Student: The site on rubrerythrin from Acidobacteriaceae is a mostly helical surface where acidic side chains mingle with lysines and hydrophobic groups. How does a 93-residue minibinder grip something so comfortable in water?

The target is: MNEQTIKNLSTAMHGEAFAYAKYLLFAEHARQNGNTKVADLFESTAKTERFEHFSEEAQLAGLVGSDSDNLKDAIEGESYETETMYREFAQQAKQAGDLEAAKRFEEIRLDEAKHRDAFNAVLNELKK

The starting binder is: SSLFEMVEGFGPDDDPLALVLKLTLALRVANRKLERPPTEGDAERARQVYERMREIYEHTRRAVDPDDQFLKRATWYYKRLEELYEEVKRRAQ

Co-folded model of the target and the binder:
Amino acid sequence: MNEQTIKNLSTAMHGEAFAYAKYLLFAEHARQNGNTKVADLFESTAKTERFEHFSEEAQLAGLVGSDSDNLKDAIEGESYETETMYREFAQQAKQAGDLEAAKRFEEIRLDEAKHRDAFNAVLNELKK
Amino acid sequence: SSLFEMVEGFGPDDDPLALVLKLTLALRVANRKLERPPTEGDAERARQVYERMREIYEHTRRAVDPDDQFLKRATWYYKRLEELYEEVKRRAQ
Repeated sequence: MNEQTIKNLSTAMHGEAFAYAKYLLFAEHARQNGNTKVADLFESTAKTERFEHFSEEAQLAGLVGSDSDNLKDAIEGESYETETMYREFAQQAKQAGDLEAAKRFEEIRLDEAKHRDAFNAVLNELKK
Repeated sequence: SSLFEMVEGFGPDDDPLALVLKLTLALRVANRKLERPPTEGDAERARQVYERMREIYEHTRRAVDPDDQFLKRATWYYKRLEELYEEVKRRAQ
């Protein structure tokens, strides 16, 4: 696959994933306000982003492998987020005086550790 | 073509986001070699993947802000790839 195509797939997948998550938040807000048409539009658009655009792009990029491949991929990402990324984010927020964000980053860091451990446990069961 | 051939065909760029994807796939090649006792051929393929990704990683690292969050993630994956290659090599002996 051409190098520019790989770059463009990477950018597109990240944009689709972010838009999907964002539109679901907008749909939730619209439903709480009683704006059903707005909520339905965000929800249907989010489904297109996730189940058509992202899925097709991920297939071209070869993102989805075997269950063992995917578990190992997830473990590596969760390990980085637990041991490095969210620890740094919490420390930087604390040093800046953003104490609520610092607390939230630390809480997320601990949740990512639980995800990592759960993925590892299931991976070990697959090795049975 | 196979996942190994795809990874061997990767070239350098200045895009740390694309580097994360490339390293994700490179890690998969190496991890697959550890699912069974690896052969000398497996160790040679893991070496080729590691050396190709080292070239790409070093190229990207020189061109990108060291505080870039995707470069930091790529650095973690690159170090993990080195560890996996050494383990494939050790177990193939």

Tutor: All structures and binding outcomes here are computed, not measured. Each design makes changes to the template, the best binder so far, and is compared with it.

Student: Briefly, what does L17->R do to binding?

Tutor: It improves predicted binding and is carried forward. In binder helix 2, leucine rests against target S10 and H14. Arginine keeps the H14 contact and adds a backbone hydrogen bond with S10, while binder Q69 gains a hydrogen bond to target Y80. A long side chain with a polar tip may suit this polar patch better.

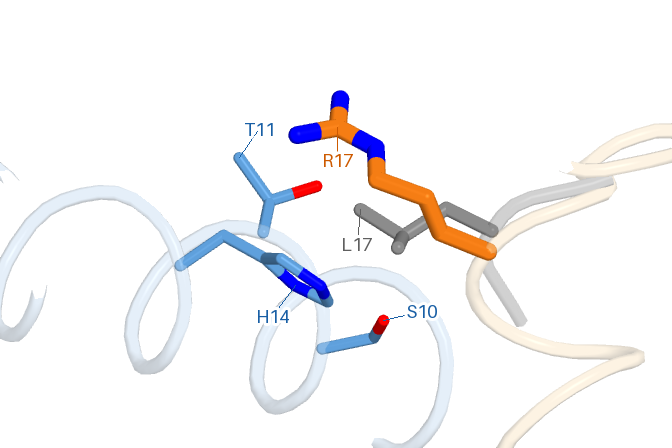
L17->R beside target S10, T11 and H14, with the old side chain gray, the new one orange and target residues blue. Throughout, dashed lines are the polar contacts of just the one model drawn; the text goes by what most predictions agree on, which may be fewer bonds.

Student: Does M6->R + Q69->E outperform the template?

Tutor: Yes, it is predicted to, and both changes stay. In helix 1, methionine has no lasting contact, whereas arginine hydrogen-bonds to the backbone of target L60 and A61. In helix 4, glutamate retains glutamine's bond to target Y80 and contact with F89, and adds M85, despite lying near the acidic E88. Neither change can be credited separately.

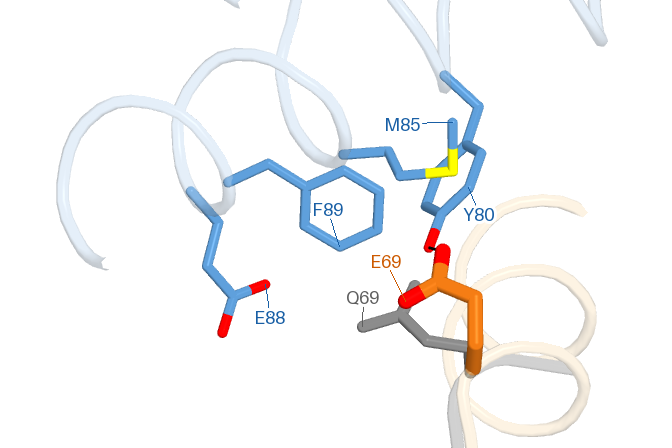
Q69->E beside target Y80, M85, E88 and F89.

Student: What is your verdict on R28->Q: help, hindrance or neither?

Tutor: A large predicted hindrance. This helix 2 arginine hydrogen-bonds to the target's loop backbone at G62 and L63 and leans on its D69. The glutamine variant cannot be placed reliably on the target, so its contacts are unknown.

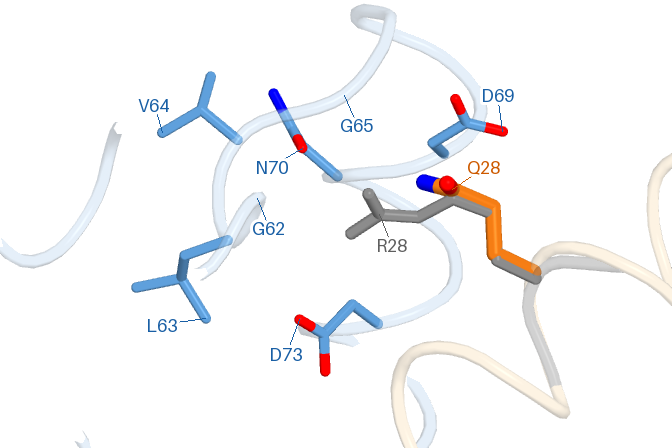
R28->Q, with the variant overlaid on the template's pose, near target G62, L63 and D69.

Student: How would binding shift with D13->G?

Tutor: It is expected to strengthen, and this becomes the template. The binder's loop aspartate sits near target E3, whereas glycine only grazes it. Relief of charge repulsion is a plausible reason, though added loop flexibility could contribute.

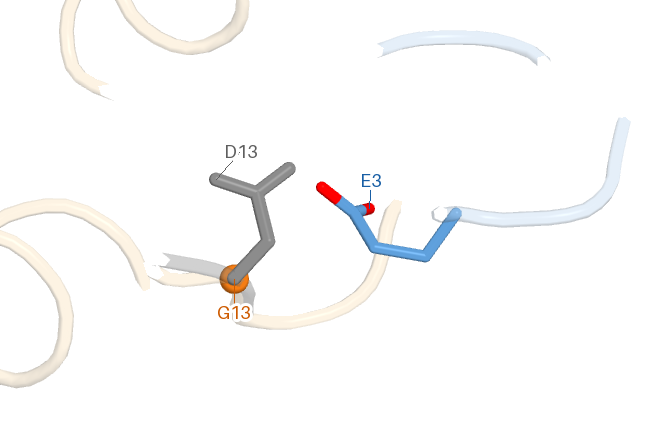
D13->G beside target E3.

Student: Characterise the outcome of E69->W.

Tutor: Impaired binding is predicted. Tryptophan lies against target Y80, M85, E88 and F89 but gives up glutamate's hydrogen bond to Y80. That bond seems worth more than extra bulk, even with binder R17 gaining a hydrogen bond to target T11.

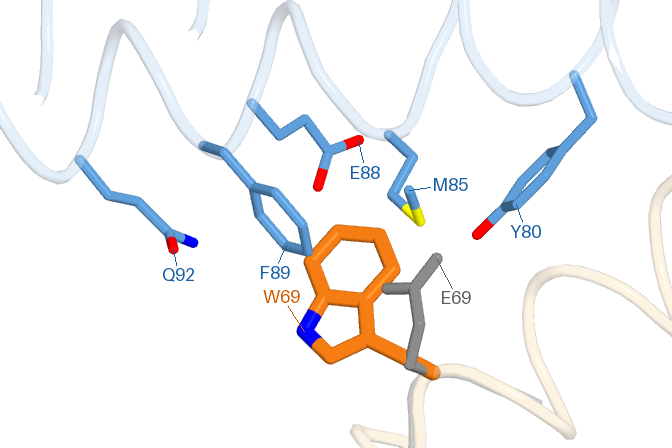
E69->W beside target Y80, M85, E88 and F89.

Student: Is K72->Y expected to keep, gain or lose binding?

Tutor: It is expected to lose some. The binder's helix 4 lysine forms a salt bridge with target E88. Tyrosine settles against target Y80 instead, apparently a poor exchange for the charge pair.

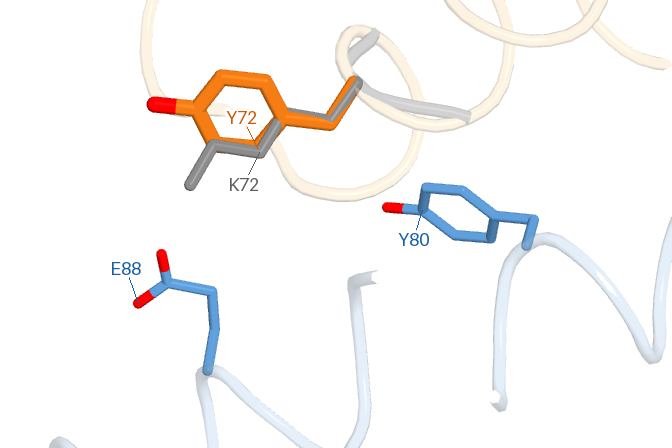
K72->Y beside target Y80 and E88.

Student: And the effect of L25->Y + R73->Q?

Tutor: It greatly impairs modelled binding. In helix 2, leucine only brushes target A61 and G62, while tyrosine hydrogen-bonds to the A61 backbone and rests on G62. In helix 4, glutamine keeps arginine's contact with target Y80 but drops the salt bridge to E81. Binder R6 also loses its bond to target L60, and binder L21 and E69 lose packing on target A61 and Y80, respectively. Either change could be responsible.

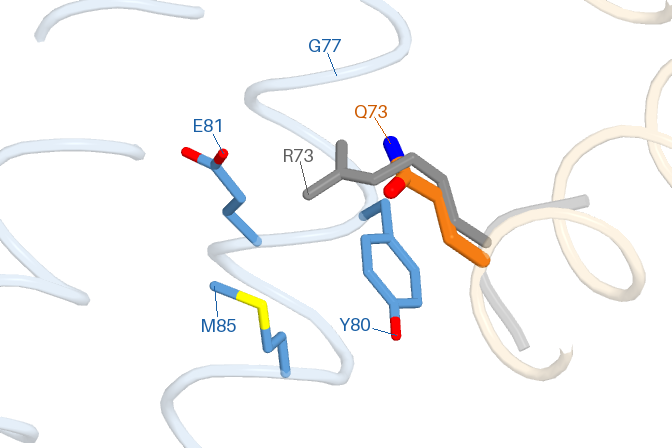
R73->Q beside target G77, Y80, E81 and M85.

Student: Does T24->F bind better than the template?

Tutor: No, it is predicted to underperform. The helix 2 threonine hardly reaches target D73, while phenylalanine contacts both L63 and D73. However, binder W76 loses its hydrogen bond to target E76, and binder E69 and R73 lose some packing. The ring may nudge helix 4 out of place.

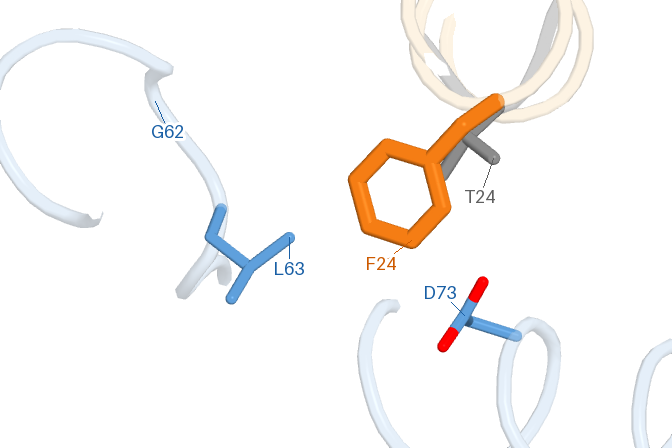
T24->F beside target G62, L63 and D73.

Student: Is R32->I a help, a hindrance or neither?

Tutor: A major hindrance in the predictions. Arginine in helix 2 forms a salt bridge with target D69, whereas isoleucine finds no stable partner. Binder E35 no longer sits near that same acid, but this relief apparently cannot repay the lost bridge.

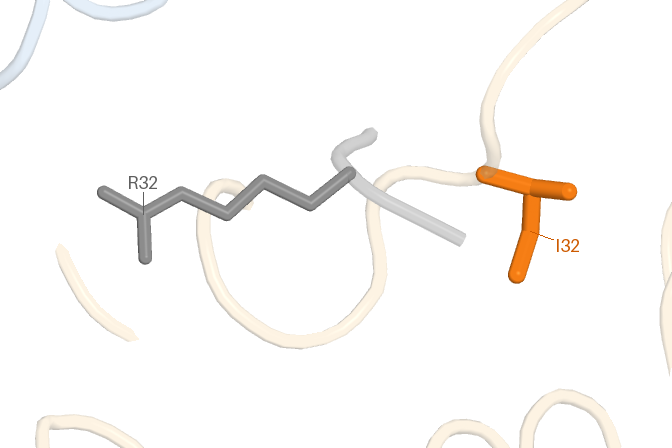
R32->I, with the old binder overlaid on the new pose and no target residue close enough to draw.

Student: Which way would K72->I move binding?

Tutor: Predicted binding weakens. Like tyrosine, isoleucine trades the salt bridge with target E88 for contact with Y80. Aromatic and aliphatic replacements both fall short, suggesting that the charge matters.

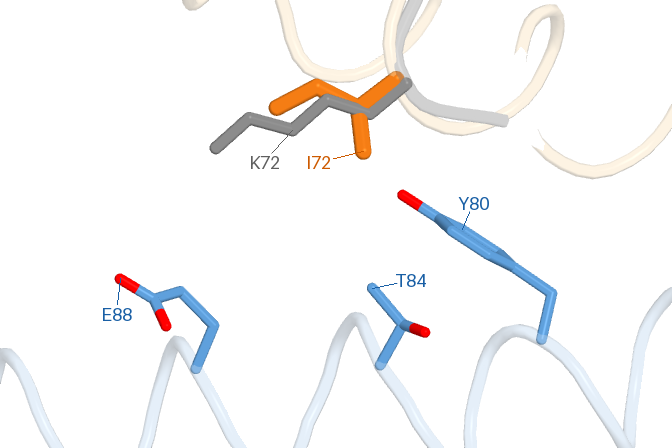
K72->I beside target Y80, T84 and E88.

Student: Describe the outcome of F10->V + E69->L.

Tutor: Severely impaired binding, as modelled. The loop phenylalanine rests on target I6; valine touches both I6 and E3, and binder V7 joins in against I6. Leucine keeps target F89 but loses Y80 and M85, and binder R6 loses its bond to target A61. The blame cannot be divided between the changes.

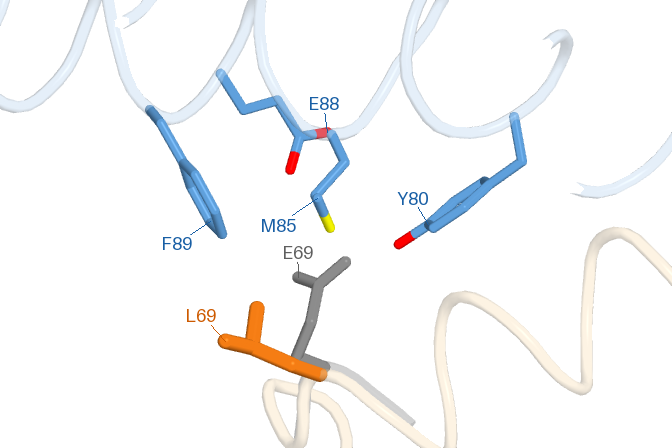
E69->L beside target Y80, M85, E88 and F89.

Student: Would E69->M keep, gain or lose binding?

Tutor: It is predicted to lose ground. Methionine merely skims target Y80, M85 and F89, without glutamate's hydrogen bond. Tryptophan and leucine lack that bond too, so a polar partner for Y80 looks valuable even in these hydrophobic surroundings.

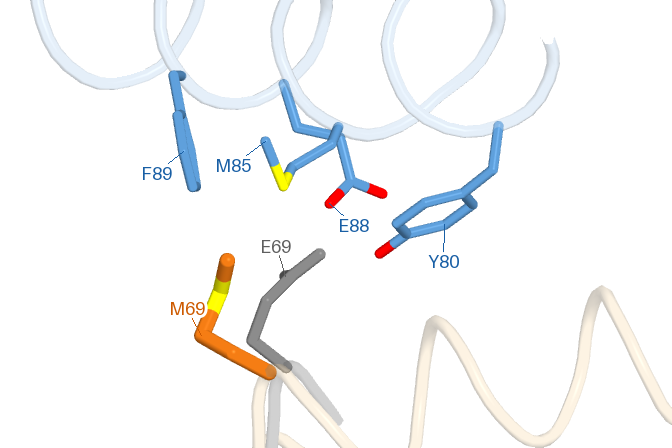
E69->M beside target Y80, M85, E88 and F89.

Student: In short, what does F70->Y do?

Tutor: It has essentially no predicted effect, so the template stays. Either ring at this helix 4 position lies against target H14, and the added hydroxyl finds no evident partner.

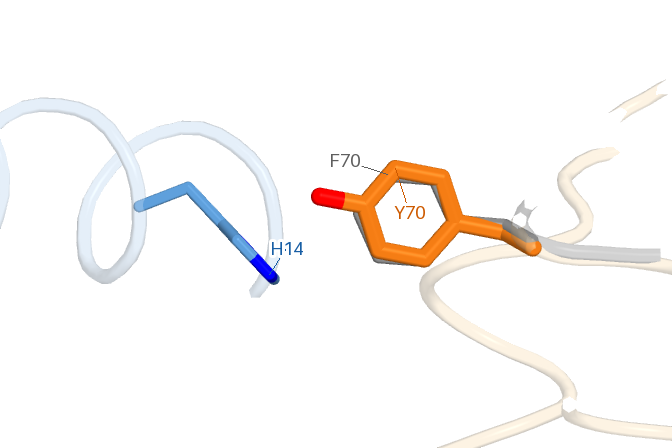
F70->Y beside target H14.

Student: Does R28->Q outperform the template now that it carries G13?

Tutor: No, its computed binding is far worse. Glutamine still touches target D69 but lacks arginine's hydrogen bonds to the G62 and L63 backbone. Arginine's reach and its hydrogen-donating guanidinium group probably suit that loop in a way the shorter amide cannot.

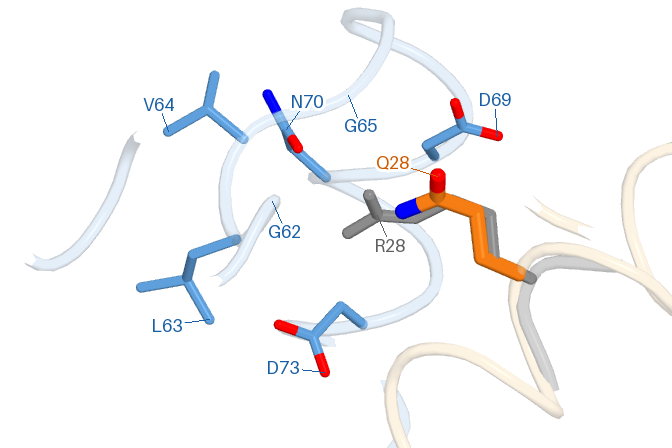
R28->Q near target G62, L63 and D69.

Student: What is your verdict on R17->W?

Tutor: A large hindrance to predicted binding. In the current template, arginine simply lies against target H14. Tryptophan covers target S10, T11 and H14 and makes a backbone hydrogen bond with S10, while binder E69 loses its packing against target Y80. These contacts do not readily explain so large a drop.

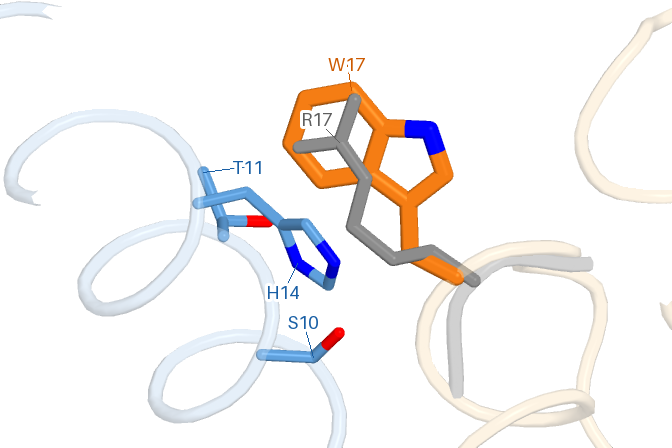
R17->W beside target S10, T11 and H14.

Student: How would binding respond to A18->R?

Tutor: It is expected to weaken sharply. The helix 2 alanine lightly touches target I6, K7 and S10. Arginine contacts K7 and forms a salt bridge with target E3, but binder D14 and D15 lose their hold on K7, and binder R6 loses its bond to target L60. The larger side chain may crowd out its neighbours.

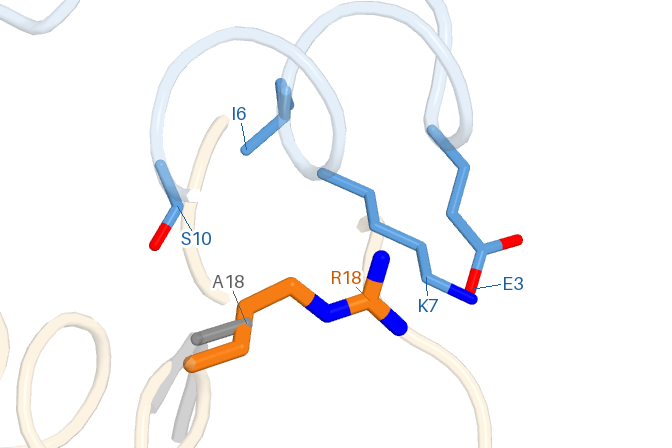
A18->R beside target E3, I6, K7 and S10.

Student: Characterise the outcome of D14->M.

Tutor: Greatly impaired binding is predicted. The loop aspartate forms a salt bridge with target K7, while methionine makes no lasting contact. Binder R6 also loses its backbone bonds, and binder F10 leaves target I6, so the bridge may steady this whole end of the interface.

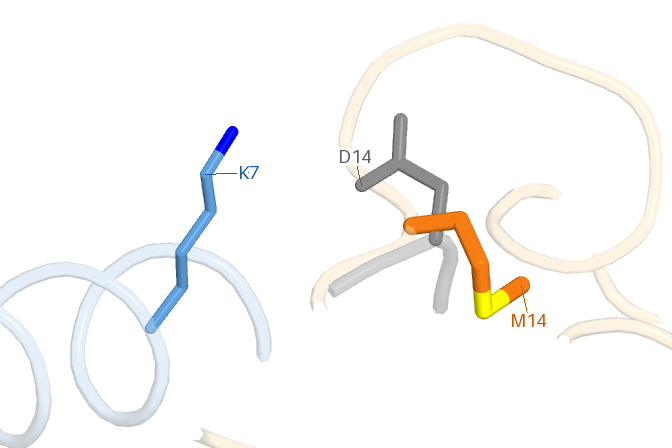
D14->M beside target K7.

Student: Which design is best overall?

Tutor: The one carrying M6->R + D13->G + L17->R + Q69->E. It is predicted to bind far better than the start, with a confidently modelled interface.

Its sequence is: SSLFERVEGFGPGDDPRALVLKLTLALRVANRKLERPPTEGDAERARQVYERMREIYEHTRRAVDPDDEFLKRATWYYKRLEELYEEVKRRAQ

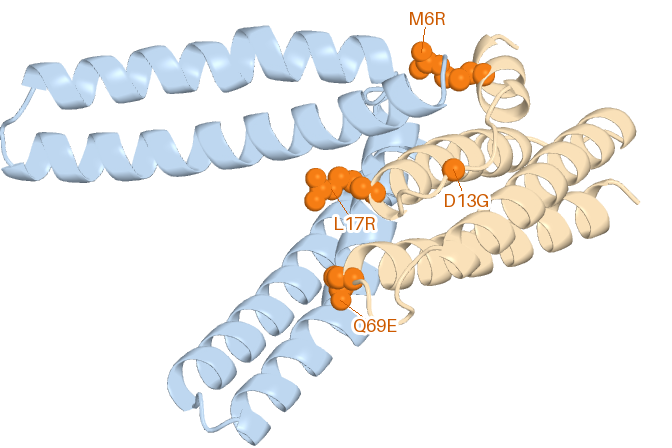
The final complex, with the target pale blue, the binder pale orange and side chains that differ from the start as orange spheres.

Student: What does this target want from a binder?

Tutor: The predictions favor charges matched locally. Binder R32, K72 and R73 pair with target D69, E88 and E81, and binder D14 with target K7. Binder K22, E35 and R80 also form salt bridges, though no change tests them. Neighbouring acids can differ: position 14 favors its aspartate, while position 13, near target E3, does better as glycine.

They also favor arginines at binder positions 6 and 28 to reach the target's backbone, arginine at 17 against target H14, and a hydrogen-bond acceptor such as glutamate at 69 for target Y80. Binder F10, L21, W76 and Y77 supply packing, and position 70 accepts phenylalanine or tyrosine.

They disfavor bulky replacements at binder positions 18 and 24, tryptophan at 17, and trading a salt bridge or hydrogen bond for hydrophobic contact. On this surface, a new contact is best judged alongside the ones it displaces.